User: A tyrosine on a target helix stands out at this site on the bAvd-like domain-containing protein from the Parcubacteria group. How does a 75-residue minibinder meet it?

Target: MSNFTSKPPPPQQISIPIVEHITRLYSEIYQFGKKIPKRDRFGLLARIENYCLACLELSLEATFTKSQNKSFILDKLQIKIEIIKRLARLGWNLKIIEQAKYLELETRLQTISKMTTGWLKYLDQKSRN

Starting binder: MSRLERIARRVSDRVFREEFGISDEEVERNPDLFSDIYYMAIYAMIDAESEDDWEEAAEEIVAQRLEEIEEEAEQ

Expert: That is target Y122, contacted by M40, Y43, A44 and D47 on binder helix 3 and I61 on helix 4. The structures are computed, and every effect on binding is a model's judgment of the interface, with nothing measured.

User: Does A to V at binder position 44 improve predicted recognition of the target?

Expert: No, predicted recognition worsens greatly. Valine still rests on target Y122, but binder I61 leaves target Y122 and Q125, and binder E68 loses its salt bridge to target R128. The added bulk may push helix 4 away. The start remains the working design.

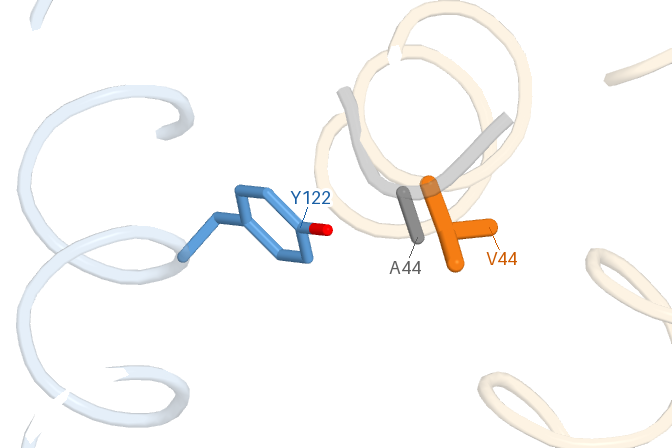
A to V at position 44 beside target Y122, with the old side chain gray, the new one orange and target residues blue. Throughout, dashed lines are the polar contacts of just the one model drawn; only those that persist from model to model count as bonds in the text.

User: True or false: S to D at position 2 with D to L at position 32 weakens predicted binding.

Expert: True, it is predicted weaker, and both mutations are dropped. Before and after, loop position 2 only grazes target P17, as position 32 on helix 3 does target K114. Binder E5 loses its packing on P17, but neither mutation can be singled out.

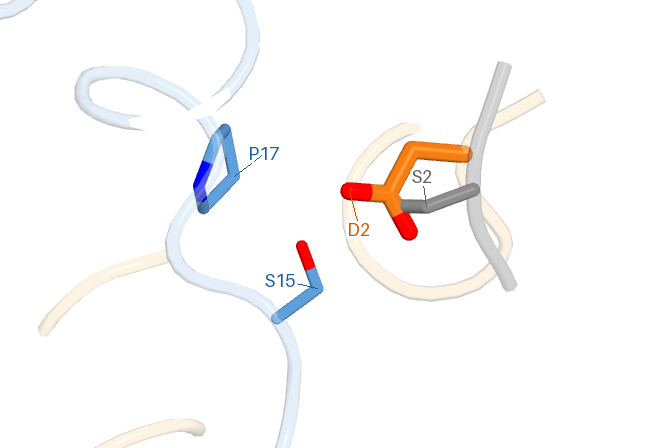
S to D at position 2, with target S15 and P17.

User: Would Y to G at position 43 strengthen the modelled grip?

Expert: Yes, modelled binding strengthens. The tyrosine hydrogen-bonds to the backbone of target M115 and lies against G118, W119 and Y122, whereas glycine only skims the last two. Binder D36 and D47 also give up contacts, but binder I46 now reaches target P17 and W119, and binder E5 reaches M115. Removing the ring may let the helix settle better. G43 joins the working design.

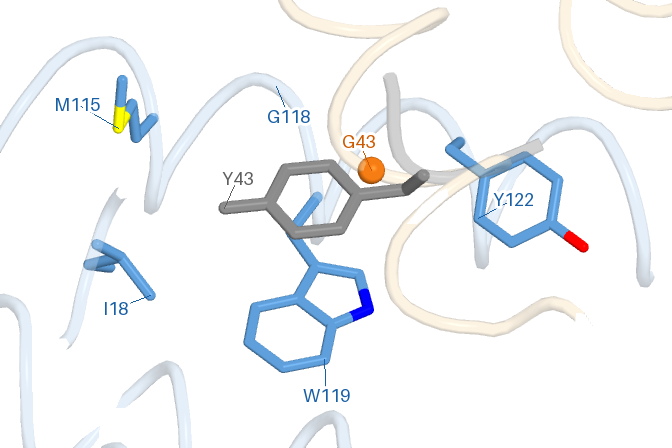
Y to G at position 43, with target I18, M115, G118, W119 and Y122.

User: Is the variant with E to D at position 49 predicted to be the better binder?

Expert: No, it is predicted comparable. Neither acid makes lasting contact with the target from this loop, and E49 stays.

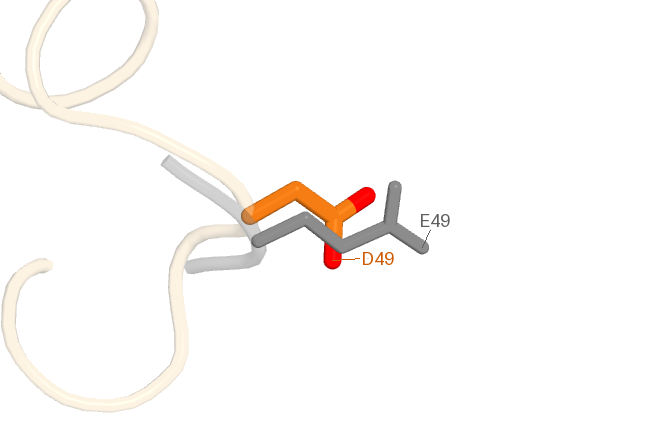
E to D at position 49, with no target residue close enough to draw.

User: Does F to Y at position 34 improve computed recognition?

Expert: No, computed recognition is essentially unaffected. Although it belongs to helix 3, the ring has no steady target partner with or without the hydroxyl. F34 stays.

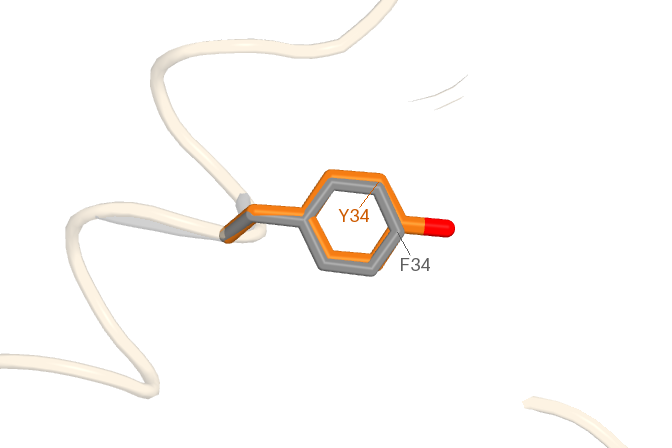
F to Y at position 34, with no target residue near enough to show.

User: True or false: E to A at position 56 makes a weaker predicted binder.

Expert: False; predicted binding barely shifts. Neither side chain engages the target consistently from this spot on helix 4, and E56 is retained.

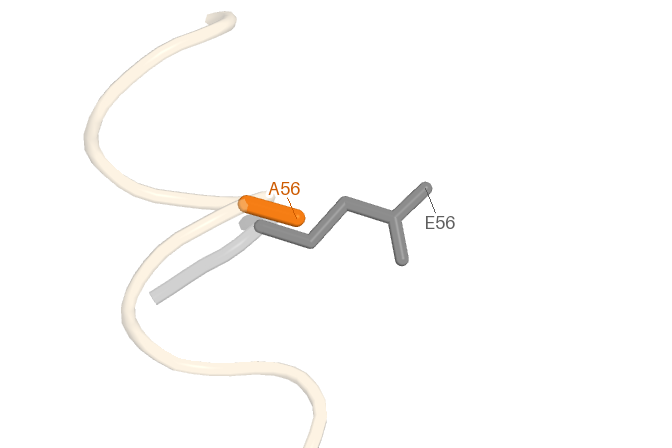
E to A at position 56, with no target residue within drawing range.

User: Would D to I at position 47 be expected to tighten the grip?

Expert: No, the expected grip is far weaker. Aspartate lies against target K70 and Y122, forming a salt bridge with K70 and a hydrogen bond to W119. With isoleucine the binder cannot be placed reliably, so a poor fit for the branched side chain is only a guess. D47 stays.

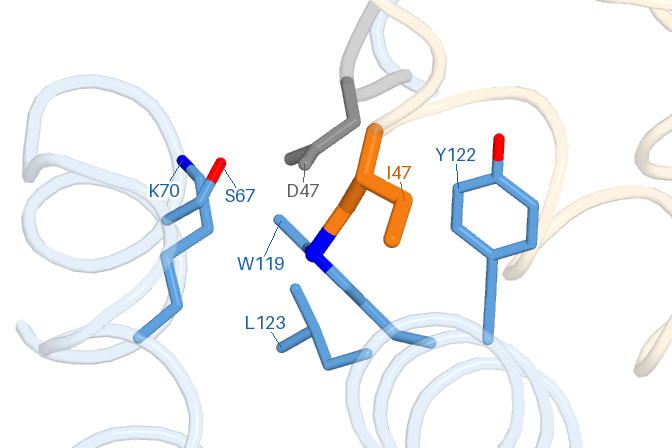
D to I at position 47, with target S67, K70, W119, Y122 and L123.

User: Is the variant with F to R at position 16 and G to Y at position 43 predicted to bind better?

Expert: No, it is predicted worse. Position 16, on helix 1, has no stable target contact either way. Y43 regains its old contacts, while binder E5 leaves target M115, binder I46 leaves target W119, and binder D47 loses its bridge to target K70. That suggests the tyrosine is responsible, though it is not isolated here. Neither mutation is kept.

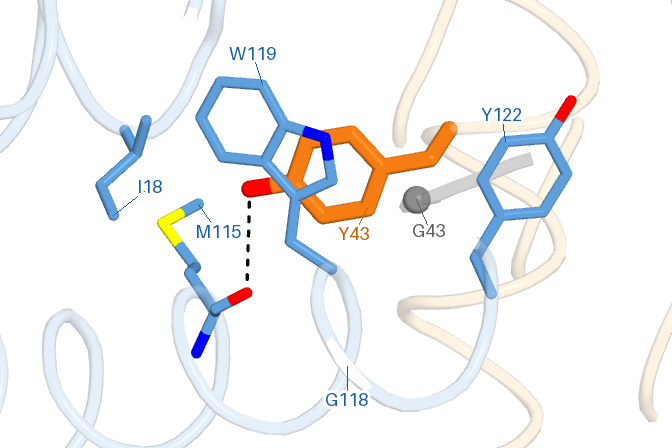
G to Y at position 43, with target I18, M115, G118, W119 and Y122.

User: Does E to L at position 68 confer better predicted recognition?

Expert: No, predicted recognition is about the same. On helix 4, glutamate's hydrogen bond to target Q125 and salt bridge to R128 give way to leucine packing on Q125, and binder M40 gains target G118. Those polar links seem replaceable, but E68 stays.

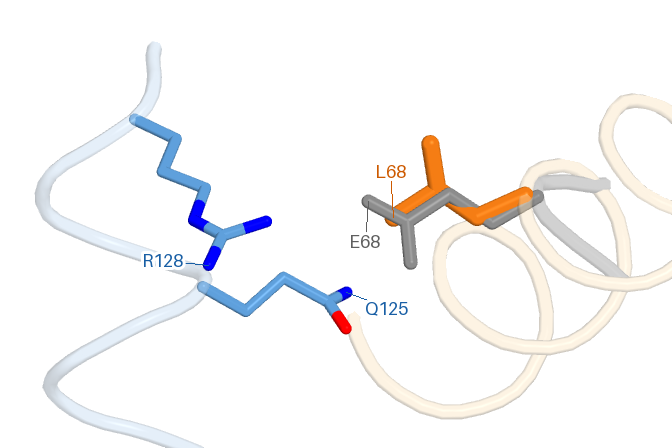
E to L at position 68, with target Q125 and R128.

User: True or false: I to V at position 42 with Q to D at position 64 weakens modelled binding.

Expert: False, modelled binding becomes stronger. On helix 3, I42 brushes target M115, while the shorter valine has no steady partner. On helix 4, glutamine's faint touch on target Q125 becomes an aspartate hydrogen bond to target N129. Either change could matter, and both enter the working design.

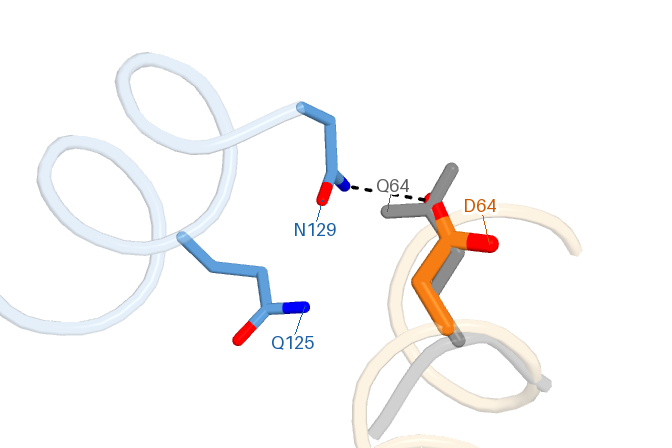
Q to D at position 64, with target Q125 and N129.

User: Would Y to I at position 39 with G to Y at position 43 strengthen the predicted grip?

Expert: No, the predicted grip weakens. On helix 3, I39 keeps target K114 and M115 and adds G118, and Y43 recovers its former partners. However, binder L4 loses target P17, and binder E5 loses target H21 and M115. The ring at 43 may hold helix 1 away, though I39 could contribute. Both are discarded.

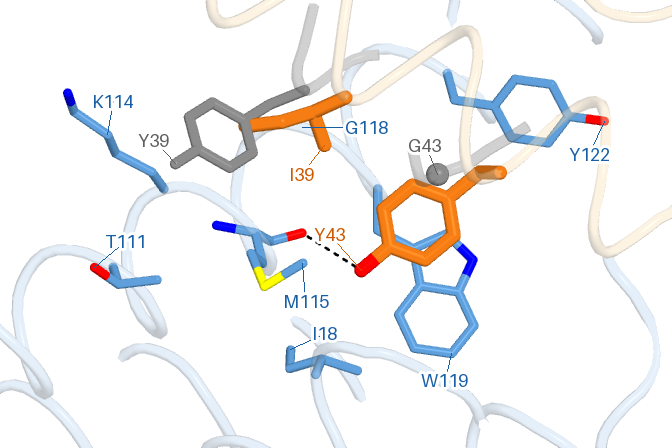
Y to I at position 39 and G to Y at position 43, with target I18, T111, K114, M115, G118, W119 and Y122.

User: Is the variant with D to A at position 47 predicted to be the better binder?

Expert: Yes, it is predicted better. Aspartate's salt bridge to target K70 and hydrogen bond to W119 disappear, and alanine nestles against target W119, Y122 and L123. The binder shifts, with its D36 trading a salt bridge to target K121 for contacts with Q110 and K114. A methyl group probably suits this hydrophobic patch better than a charge that must shed water. The working design takes A47.

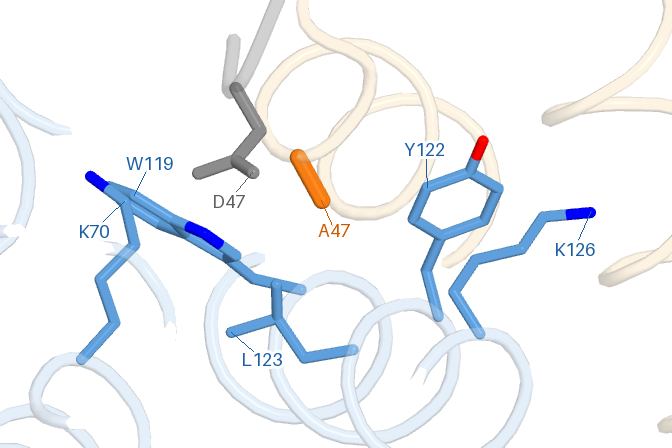
D to A at position 47, with target K70, W119, Y122, L123 and K126.

User: Does D to E at position 64 improve modelled recognition?

Expert: No, modelled recognition hardly changes. In the shifted pose, either acid lies against target K121 and pairs with its charge. The longer glutamate adds a hydrogen bond to target Q125 without evident benefit, so D64 stays.

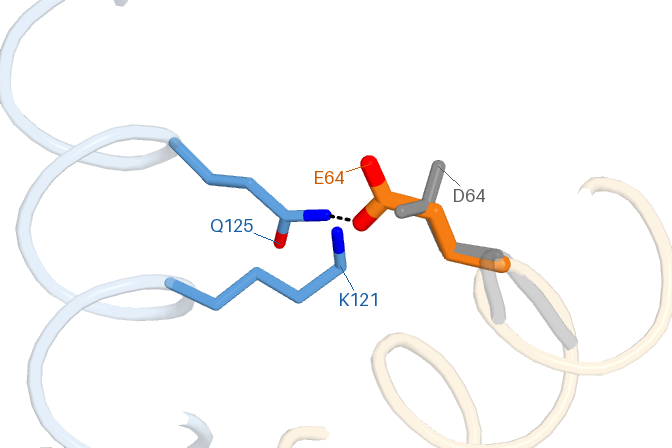
D to E at position 64, with target K121 and Q125.

User: True or false: A to W at position 47 weakens predicted binding.

Expert: True, it is predicted much weaker. Tryptophan keeps alanine's partners and adds target K70, but binder A48 comes off target Y122. The large ring may prop the surfaces apart. A47 stays.

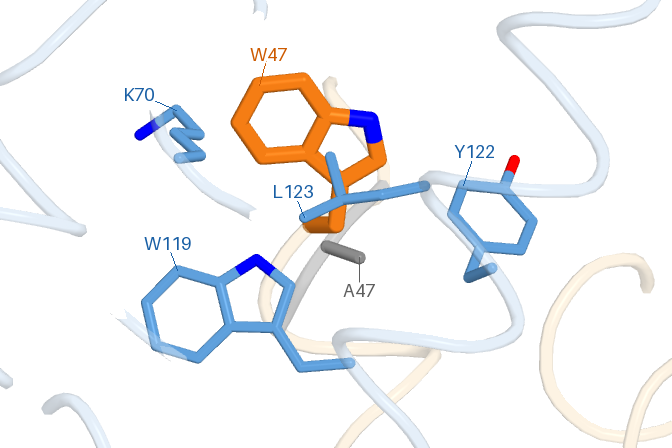
A to W at position 47, with target K70, W119, Y122 and L123.

User: Would A to F at position 47 with I to D at position 61 strengthen the computed grip?

Expert: No, the computed grip weakens sharply. In the working design, A47 sits in its hydrophobic patch and I61 rests on target K121 and Y122. The variant has no dependable pose to compare, so crowding at 47 and an ill-placed charge at 61 are only possibilities. Neither is carried forward.

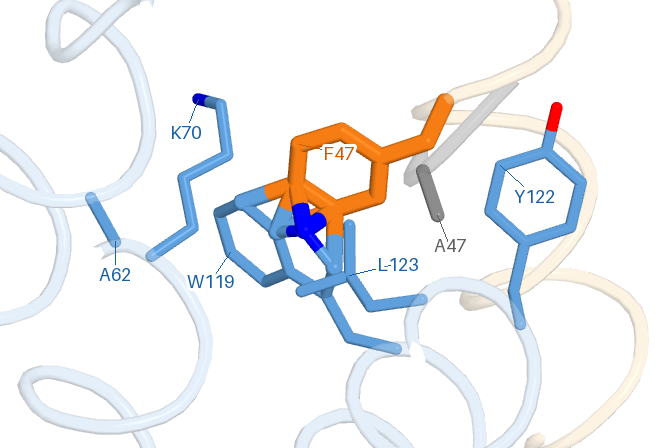
A to F at position 47, with target A62, K70, W119, Y122 and L123.

User: Is the variant with Y to Q at position 39 predicted to bind better?

Expert: No, it is predicted comparable. Glutamine preserves the packing on target T111 and M115 and adds K114, so an aromatic ring appears unnecessary. Y39 remains.

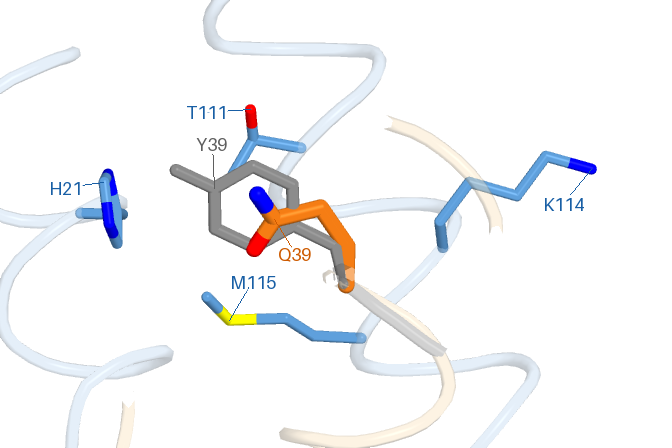
Y to Q at position 39, with target H21, T111, K114 and M115.

User: Does A to P at position 47 with D to G at position 64 improve predicted recognition?

Expert: No, predicted recognition is far worse. Proline keeps target W119 and Y122 but loses L123, and glycine forfeits the salt bridge to target K121. Binder M40, A44 and I46 also lose packing. Both new residues tend to destabilize helices, so either could be responsible, and neither is kept.

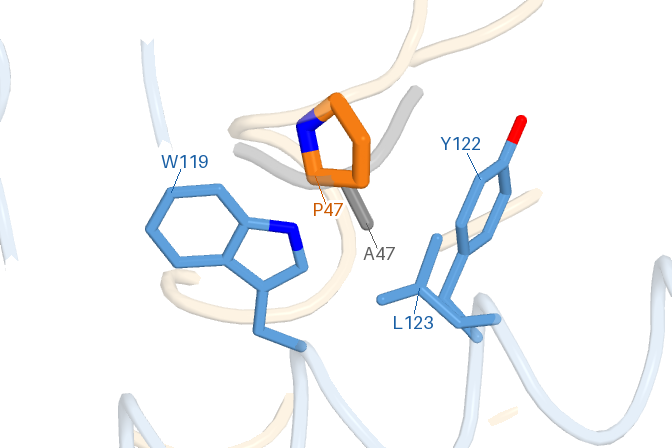
A to P at position 47, with target W119, Y122 and L123.

User: True or false: G to A at position 43 makes a weaker modelled binder.

Expert: True, modelled binding is far weaker. Glycine lightly touches target M115, G118 and W119, while alanine presses on W119 and Y122. The binder moves, and its D36 leaves target Q110 and K114 for K121. Even a methyl group seems too much for this close fit. G43 stays.

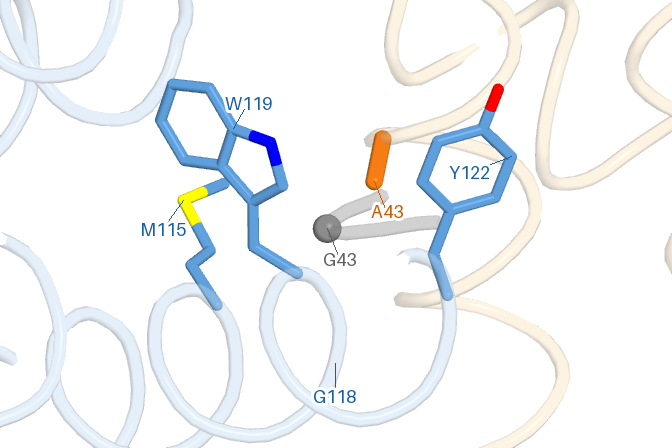
G to A at position 43, with target M115, G118, W119 and Y122.

User: Which design comes out best overall?

Expert: The one carrying I to V at position 42, Y to G at position 43, D to A at position 47 and Q to D at position 64. It is predicted to bind far better than the start, with a confidently modelled interface.

Final binder: MSRLERIARRVSDRVFREEFGISDEEVERNPDLFSDIYYMAVGAMIAAESEDDWEEAAEEIVADRLEEIEEEAEQ

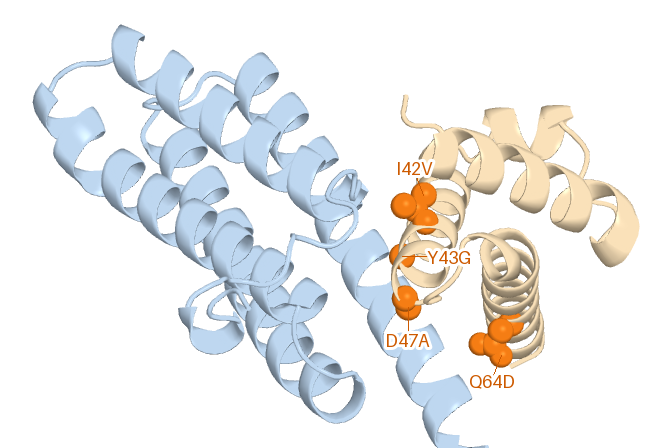
The whole final complex, with the target pale blue, the binder pale orange and side chains that differ from the start as orange spheres.

User: What does this target want from a binder?

Expert: The predictions favor a helix 3 that lies close against target W119 and Y122, with glycine at binder position 43 and alanines at 44 and 47. Larger nonpolar side chains pack around these: binder M40 on target K114, T117 and G118, binder I46 on target P17, I18 and W119, and binder I61 on target K121 and Y122. In the final pose, binder L4 and V42 also meet target P17.

Binder acids supply the polar links: E5 to target H21, D36 to target Q110, E60 to target K126, and D64 and E68 to target K121. There is some latitude, since glutamine at 39, glutamate at 64 and leucine at 68 each leave predicted binding about level.

The predictions argue against added bulk at 43, 44 or 47, even when the larger residue touches more of the target. Proline at 47, aspartate at 61 and glycine at 64 also look risky, though each appears only alongside another mutation. Above all, they favor small side chains facing the target's aromatic rings.